User: What surface does this nanobody cover on its target, the DUF1659 domain-containing protein from Granulicatella?

Target: MAKVFQKSTLEVFHMDEERGKAKRIKSLPNLVETADEEAVKEIGDALKTLMKETVSYVTVVSHYRHTIG

Starting nanobody: EVQLVESGGGLVQPGGSLRLSCAASRFPIYLFDMYWVRQAPGKGLEWVSEIKSEDGATKYPDSVKGRFTISRDNAKNTLYLQMNSLRPEDTAVYYCAASVDSDASPDNPGLAYRGQGTLVTVSS

Here is the predicted structure of the unmutated complex.
């Protein structure tokens, strides 16, 4: 009936200033549905500290199945 | 501060067992492929276990297969290595490690983010 959570992915991006385009430098596919804004920020901050490439921003891509019928 | 802190090392007799722990701070281990690597005196880094983030699958080199077990408690943000049937050649500093950059892998353990290590000495 309602939407059903399938998965969330945290994607890590570097902004290529020369081309004006973002490059996805890491994909973390098992983000829990309950990760709130603070959790995502903490993960992003950790990645900024640890990754060799500059982390410009992260995105959360969530997949939900909607039952039709 | 982001930290991986290994503990549980010590002196143990051959044939003994030891459980290592790795407490992570501000680093949610459930999102990353995690592994243990070790460095014996005068040697390079050697991968000794891996646990995949996506499905929890584990992998071991033949040198430790059947004796070592990697596990994690995502709620406690802690990685474990159970070491049984220890041998003198298992003497090493053991590091908890994470695949943060895309190049880090069991084949290239020096590229992984890792903690300070915990010393395991297996001696008669």
């Amino acid at each position: 009936m309602a939407k059903v959570f399938q998965k969330s992915t945290l994607e890590v991006f570097h902004m290529d200033e020369e081309r004006g385009k973002a490059k996805r430098i890491k994909s973390l596919p098992n983000l829990v549905e309950t990760a709130d804004e603070e959790a995502v920020k903490e993960i992003g901050d950790a990645l900024k500290t640890l990754m060799k490439e500059t982390v410009s921003y992260v995105t959360v891509v969530s997949h939900y199945r909607h039952t039709i019928g | 501060e982001v930290q991986l802190v290994e503990s549980g090392g010590g002196l143990v007799q051959p044939g003994g067992s030891l459980r290592l722990s790795c407490a992570a701070s501000r680093f949610p281990i459930y999102l990353f492929d995690m592994y243990w690597v070790r460095q014996a005196p005068g040697k390079g880094l050697e991968w000794v276990s891996e646990i995949k983030s996506e499905d929890g699958a584990t992998k071991y080199p033949d040198s430790v297969k059947g004796r070592f077990t990697i596990s994690r408690d995502n709620a406690k943000n802690t990685l474990y290595l159970q070491m049984n049937s220890l041998r003198p050649e298992d003497t090493a500093v053991y590091y908890c490690a994470a695949s943060v950059d895309s190049d880090a892998s069991p084949d290239n353990p020096g590229l992984a983010y890792r903690g300070q290590g915990t010393l395991v000495t297996v001696s008669s």

Expert: It covers a largely hydrophobic helix face, a neighbouring strand and the adjoining loops. All structures and binding effects here are computed predictions, not laboratory measurements. Numbering runs sequentially along each chain, without an antibody scheme.

User: The first trial puts glycine in place of the binder's Ser99 and tyrosine in place of Asp101. What happens?

Expert: In CDR3, Ser99 makes a backbone hydrogen bond to target Lys26, while Asp101 bonds to target Lys52's backbone. Predicted affinity is lower, so the start remains the working design. Gly99 keeps its bond, and Tyr101 bonds to target Leu50's backbone instead. Either glycine's flexibility or the shifted bond could be responsible.

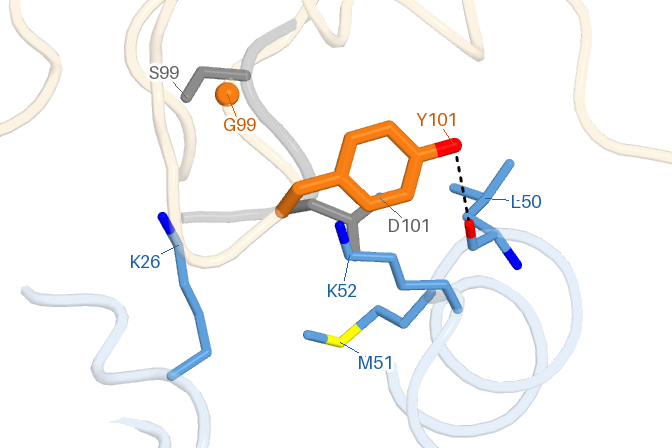
Glycine and tyrosine replace Ser99 and Asp101 near target Lys26, Leu50 and Lys52, with old side chains gray, new ones orange and target residues blue. These views use one predicted model apiece and draw its polar contacts as dashes; a bond that most other predictions lack is treated as absent in the text.

User: What about tryptophan in place of Phe32 and tyrosine in place of Leu111?

Expert: Phe32 in CDR1 rests against target Leu28 and Leu47; Leu111 in CDR3 grazes target Lys52. The pair ranks far lower. No reliable complex emerges, perhaps because tryptophan is too bulky, though neither substitution is tried alone.

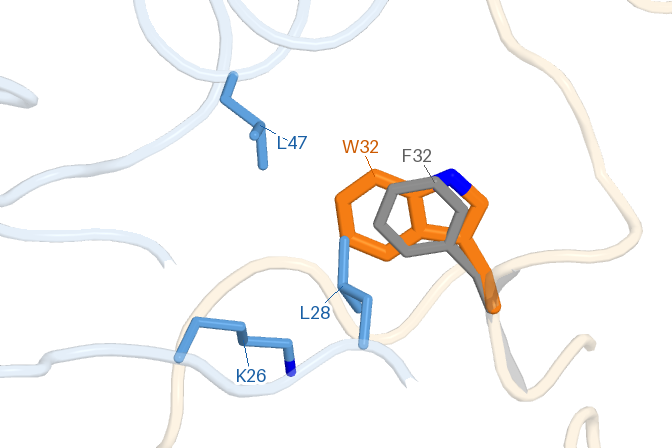
Tryptophan replaces Phe32 near target Leu28 and Leu47.

User: Serine in place of Ala57?

Expert: This CDR2 alanine has no lasting target contact. The prediction is essentially unchanged, and alanine stays. Serine finds no partner either.

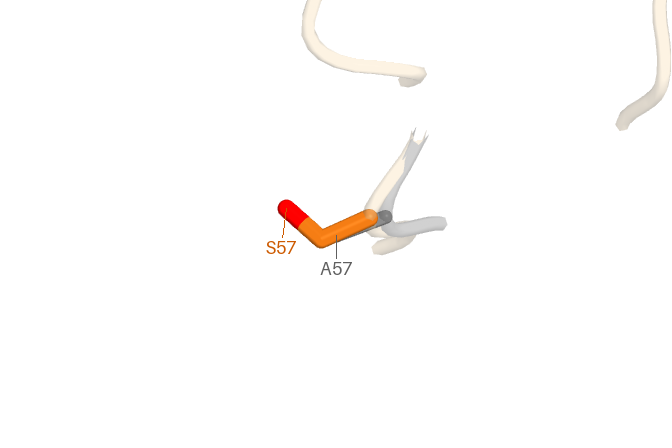
Serine replaces Ala57, with no target residue nearby.

User: Isoleucine in place of the binder's Leu31, with glutamate in place of Ser102?

Expert: That CDR1 leucine touches the target's own Leu31 and Ile43, while Ser102 in CDR3 has no stable partner. The pair comes out ahead in the prediction and becomes the working design. Ile31 also reaches target Leu28, and Glu102 forms a salt bridge with target Lys26. Together these gains seem to outweigh losing binder Arg26's salt bridge to target Glu42 and binder Glu54's backbone bond to target Asn30.

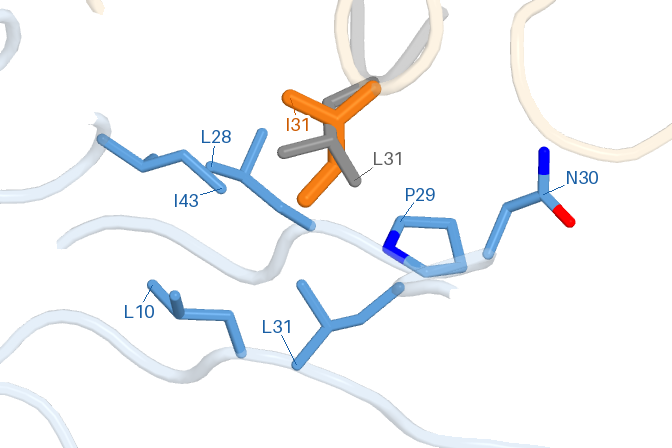
Isoleucine replaces binder Leu31 near target Leu28, Leu31 and Ile43.

User: Aspartate in place of Pro28 and tryptophan in place of Phe32?

Expert: In CDR1, Pro28 lies against target Glu42 and Ile43, and Phe32 against target Leu28 and Leu47. Predicted affinity is far lower, with no dependable binding arrangement. Aspartate might repel target Glu42, and tryptophan again might crowd the leucines.

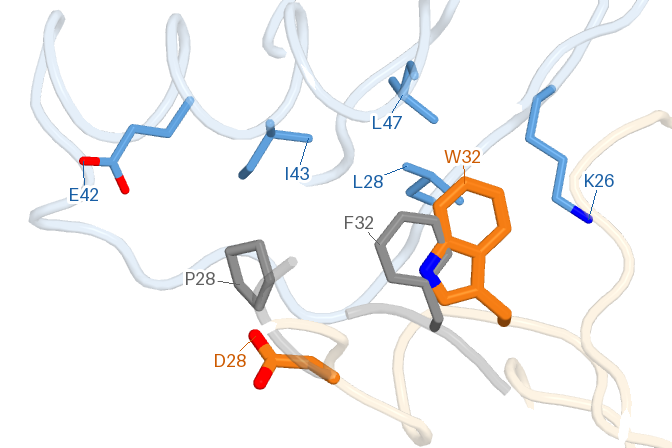
Aspartate and tryptophan replace Pro28 and Phe32 near target Leu28, Glu42 and Leu47.

User: Methionine in place of Ile31 and isoleucine in place of Val100?

Expert: Ile31 touches target Leu28, Leu31 and Ile43. Val100 in CDR3 touches target Leu50 and Met51 and makes a backbone bond to target Lys26. This trial is expected to hurt. Those contacts persist, and binder Phe32 adds one with target Lys26, so the contacts leave the drop unexplained.

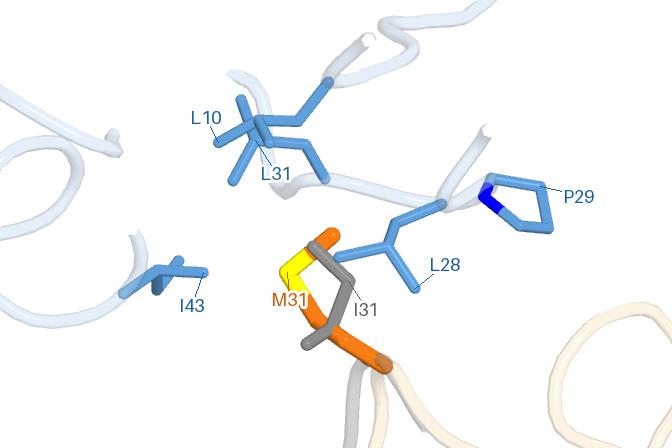
Methionine replaces Ile31 near target Leu28, Leu31 and Ile43.

User: Tryptophan in place of Tyr113?

Expert: This CDR3 tyrosine leans on target Leu50. The variant comes out far behind in the prediction. Tryptophan still meets that leucine, but binder Val2 loses it, Phe32 loses target Leu28, and Asp101 loses its hydrogen bond. The larger ring probably shifts how the binder sits.

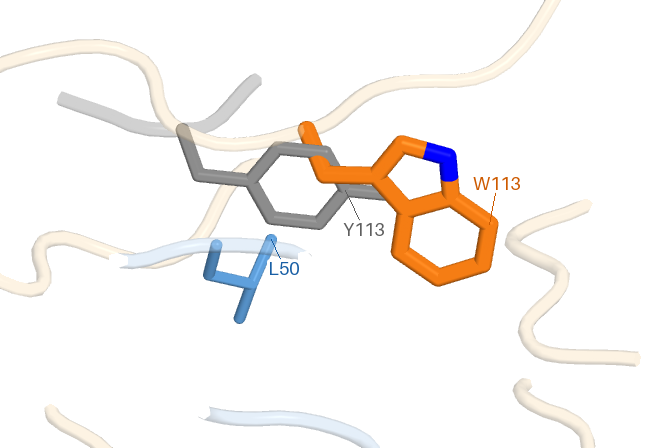
Tryptophan replaces Tyr113 beside target Leu50.

User: Aspartate in place of Ala57?

Expert: Ala57 still sits clear of the target. The design ranks about the same and is not kept. Aspartate also makes no lasting contact, suggesting this position lies outside the interface.

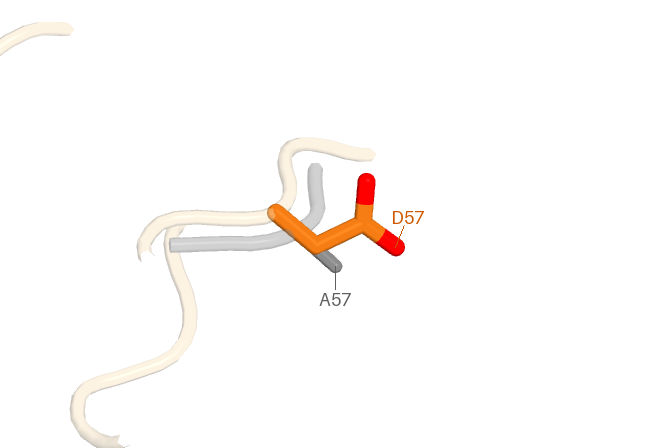
Aspartate replaces Ala57, with no target residue nearby.

User: Phenylalanine in place of Ile31?

Expert: Ile31 nestles among target Leu28, Leu31 and Ile43. Predicted affinity is lower. The ring adds target Leu10 and Asn30, and its CDR1 neighbours gain contacts, but binder Val2, Phe32 and Asp101 suffer the same losses as with Trp113. Extra bulk here seems to cost fit elsewhere.

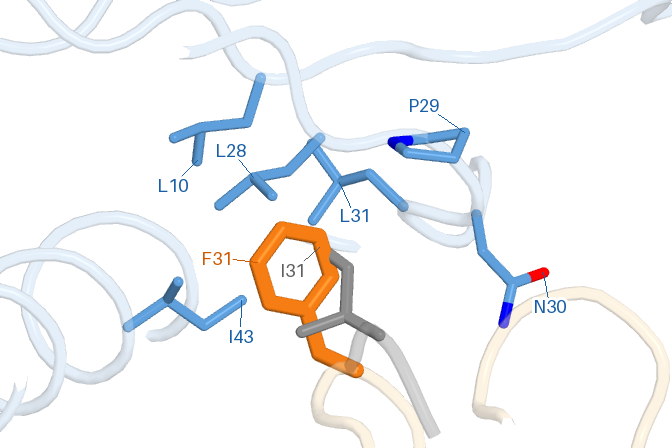
Phenylalanine replaces Ile31 near target Leu10, Leu28, Leu31 and Ile43.

User: Tyrosine in place of Ser53?

Expert: Ser53 in CDR2 makes a backbone hydrogen bond to target Asn30. The substitution ranks far lower. Tyrosine lies against target Pro29 and Asn30 without that bond, and binder Glu54 loses touch with that proline. A small residue probably lets the loops approach closely enough to bond.

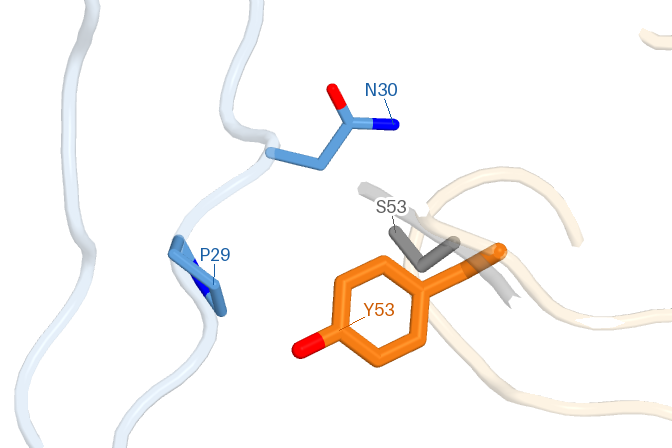
Tyrosine replaces Ser53 beside target Pro29 and Asn30.

User: Leucine in place of Tyr113?

Expert: The tyrosine's partner is target Leu50. Leucine is expected to hurt. It keeps that contact, but binder Asp101 leaves target Lys52 and binder Glu102 loses its salt bridge. Tyrosine may help position the rest of CDR3.

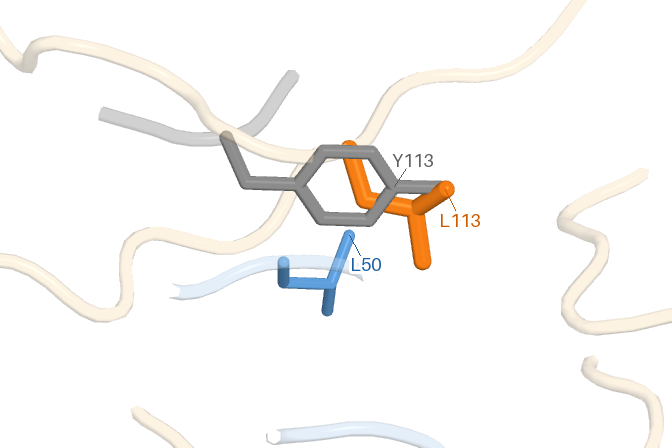
Leucine replaces Tyr113 beside target Leu50.

User: Isoleucine in place of Asp101?

Expert: Asp101 rests on target Lys52 and bonds to its backbone. Predicted affinity is much lower. Isoleucine only brushes target Lys26, and its side chain cannot hydrogen-bond, which likely removes a polar anchor.

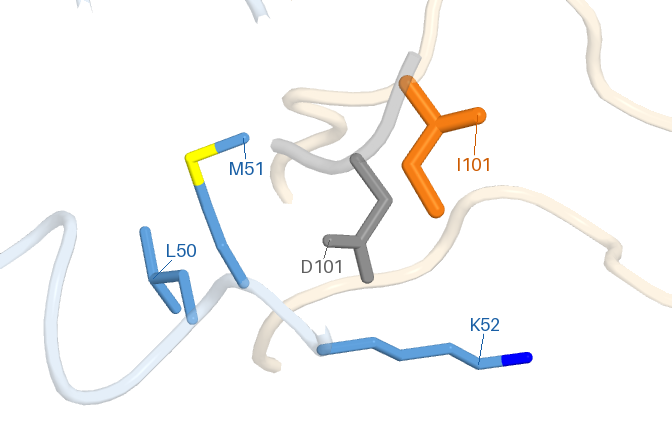
Isoleucine replaces Asp101 near target Leu50, Met51 and Lys52.

User: Leucine in place of Phe32 and tyrosine in place of Val100?

Expert: Phe32 contacts target Leu28 and Leu47; Val100 contacts target Lys26, Leu50 and Met51. The pair falls far behind in the prediction, and the binder cannot be placed reliably. Leucine may underfill one hydrophobic site, or tyrosine overfill the other.

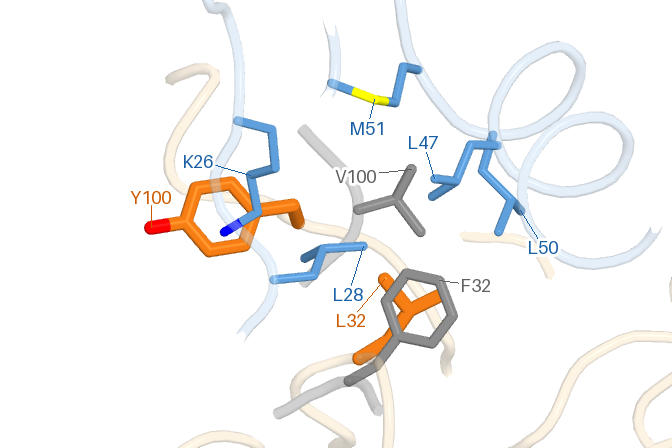
Leucine and tyrosine replace Phe32 and Val100 near target Leu28, Leu47, Leu50 and Met51.

User: Glutamine in place of Glu54 and threonine in place of Asp101?

Expert: Glu54 in CDR2 touches target Pro29, and Asp101 holds target Lys52. This trial ranks far lower and yields no trustworthy structure. Losing aspartate is a plausible cause, given the isoleucine result, but glutamine may contribute.

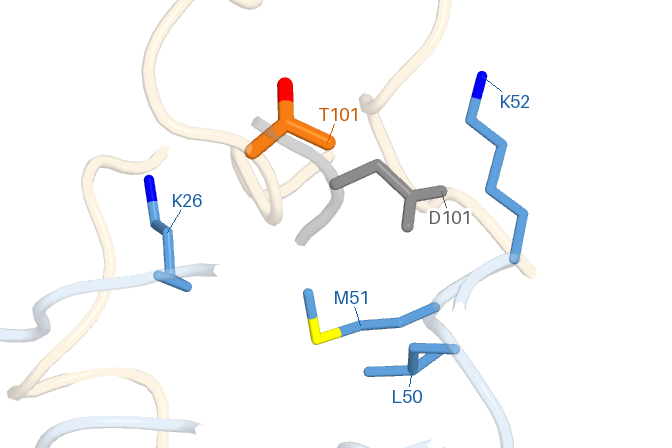
Threonine replaces Asp101 near target Lys26 and Lys52.

User: Phenylalanine in place of Ile31, with serine in place of Asp101?

Expert: Ile31 meets target Leu28, Leu31 and Ile43, and Asp101 meets target Lys52. Predicted affinity is lower. The ring again reaches target Leu10 while binder Val2 and Phe32 each lose a contact, and serine gives up the bond to target Lys52. Phenylalanine alone also ranks lower, so serine's share is unclear.

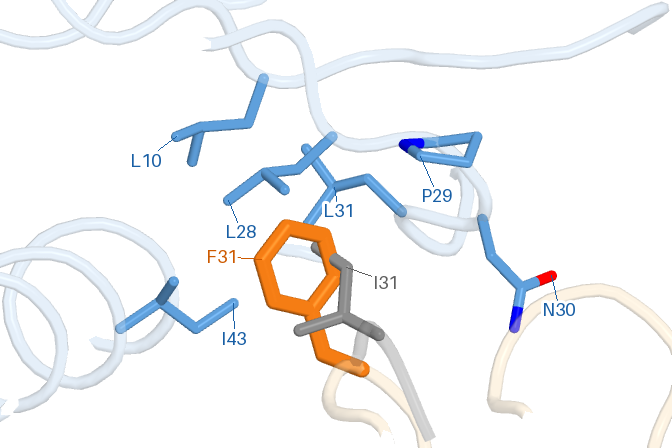
Phenylalanine replaces Ile31 near target Leu10, Leu28, Leu31 and Ile43.

User: Lysine in place of Ser99?

Expert: Ser99 has its backbone bond to target Lys26. Predicted affinity is higher, and lysine joins the working design. It makes the same bond and nothing new, so the contacts do not explain the gain.

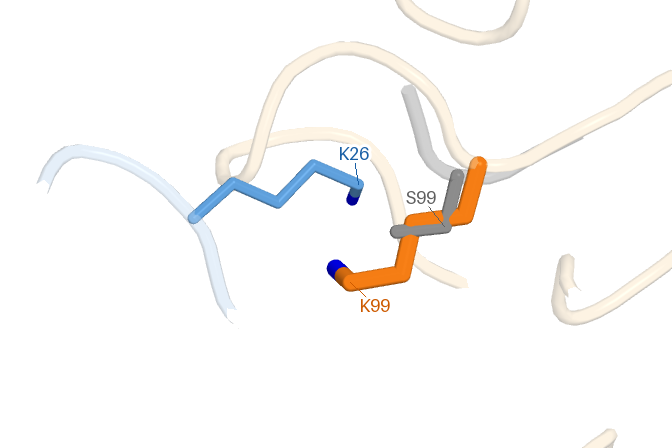
Lysine replaces Ser99 beside target Lys26.

User: Alanine in place of Leu111 and phenylalanine in place of Ala112?

Expert: Neither CDR3 residue consistently touches the target in the working design. The pair ranks higher and is carried forward. Ala111 only skims target Lys52, and Phe112 has no stable target contact. An effect on loop shape is possible, but neither substitution can be credited alone.

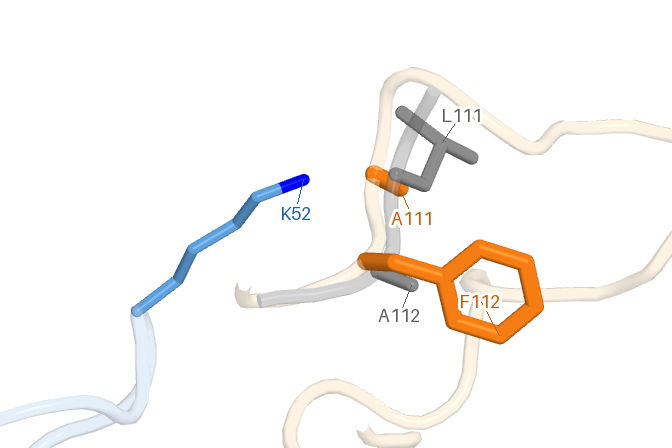
Alanine and phenylalanine replace Leu111 and Ala112, shown with target Lys52.

User: Which design ranks highest overall?

Expert: The one carrying Ile31, Lys99, Glu102, Ala111 and Phe112. It comes out far ahead of the start in the prediction, with a confidently modelled interface.

Final nanobody: EVQLVESGGGLVQPGGSLRLSCAASRFPIYIFDMYWVRQAPGKGLEWVSEIKSEDGATKYPDSVKGRFTISRDNAKNTLYLQMNSLRPEDTAVYYCAAKVDEDASPDNPGAFYRGQGTLVTVSS

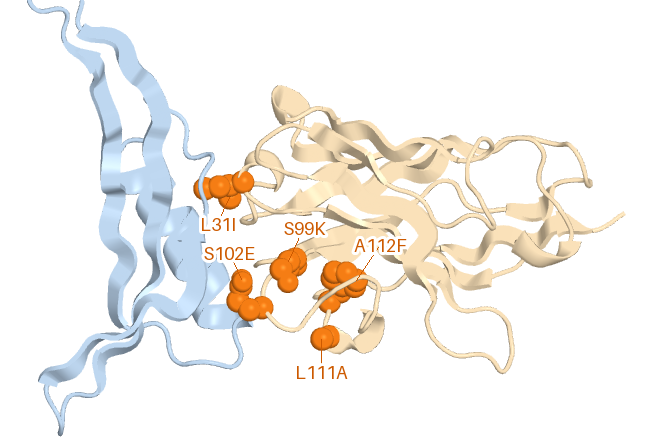
The final complex shows the target in pale blue, the binder in pale orange and the substituted side chains as orange spheres.

User: What does this target want from a binder?

Expert: The predictions favor closely fitted hydrophobic side chains at the centre. Binder Ile31 and Phe32 cover target Leu28, Leu31, Ile43 and Leu47, while binder Val2, Phe27, Val100 and Tyr113 surround target Leu50.

At the edge, they favor acidic CDR3 residues facing the target's lysines. Asp101 bonds to target Lys52's backbone, Glu102 pairs with target Lys26, and in the final model Asp103 forms a salt bridge with target Lys52. Backbone bonds from binder positions 99 and 100, and from the small Ser53, complete the fit. Lys99 and the Ala111–Phe112 pair are favored for reasons the contacts do not show.

The predictions argue against larger rings at binder positions 31, 53 and 113, leucine at 113, and giving up Asp101. Replacing Phe32 also looks risky, although it is only changed alongside other residues. Extra contacts at one position are not expected to help when they disturb those already made elsewhere.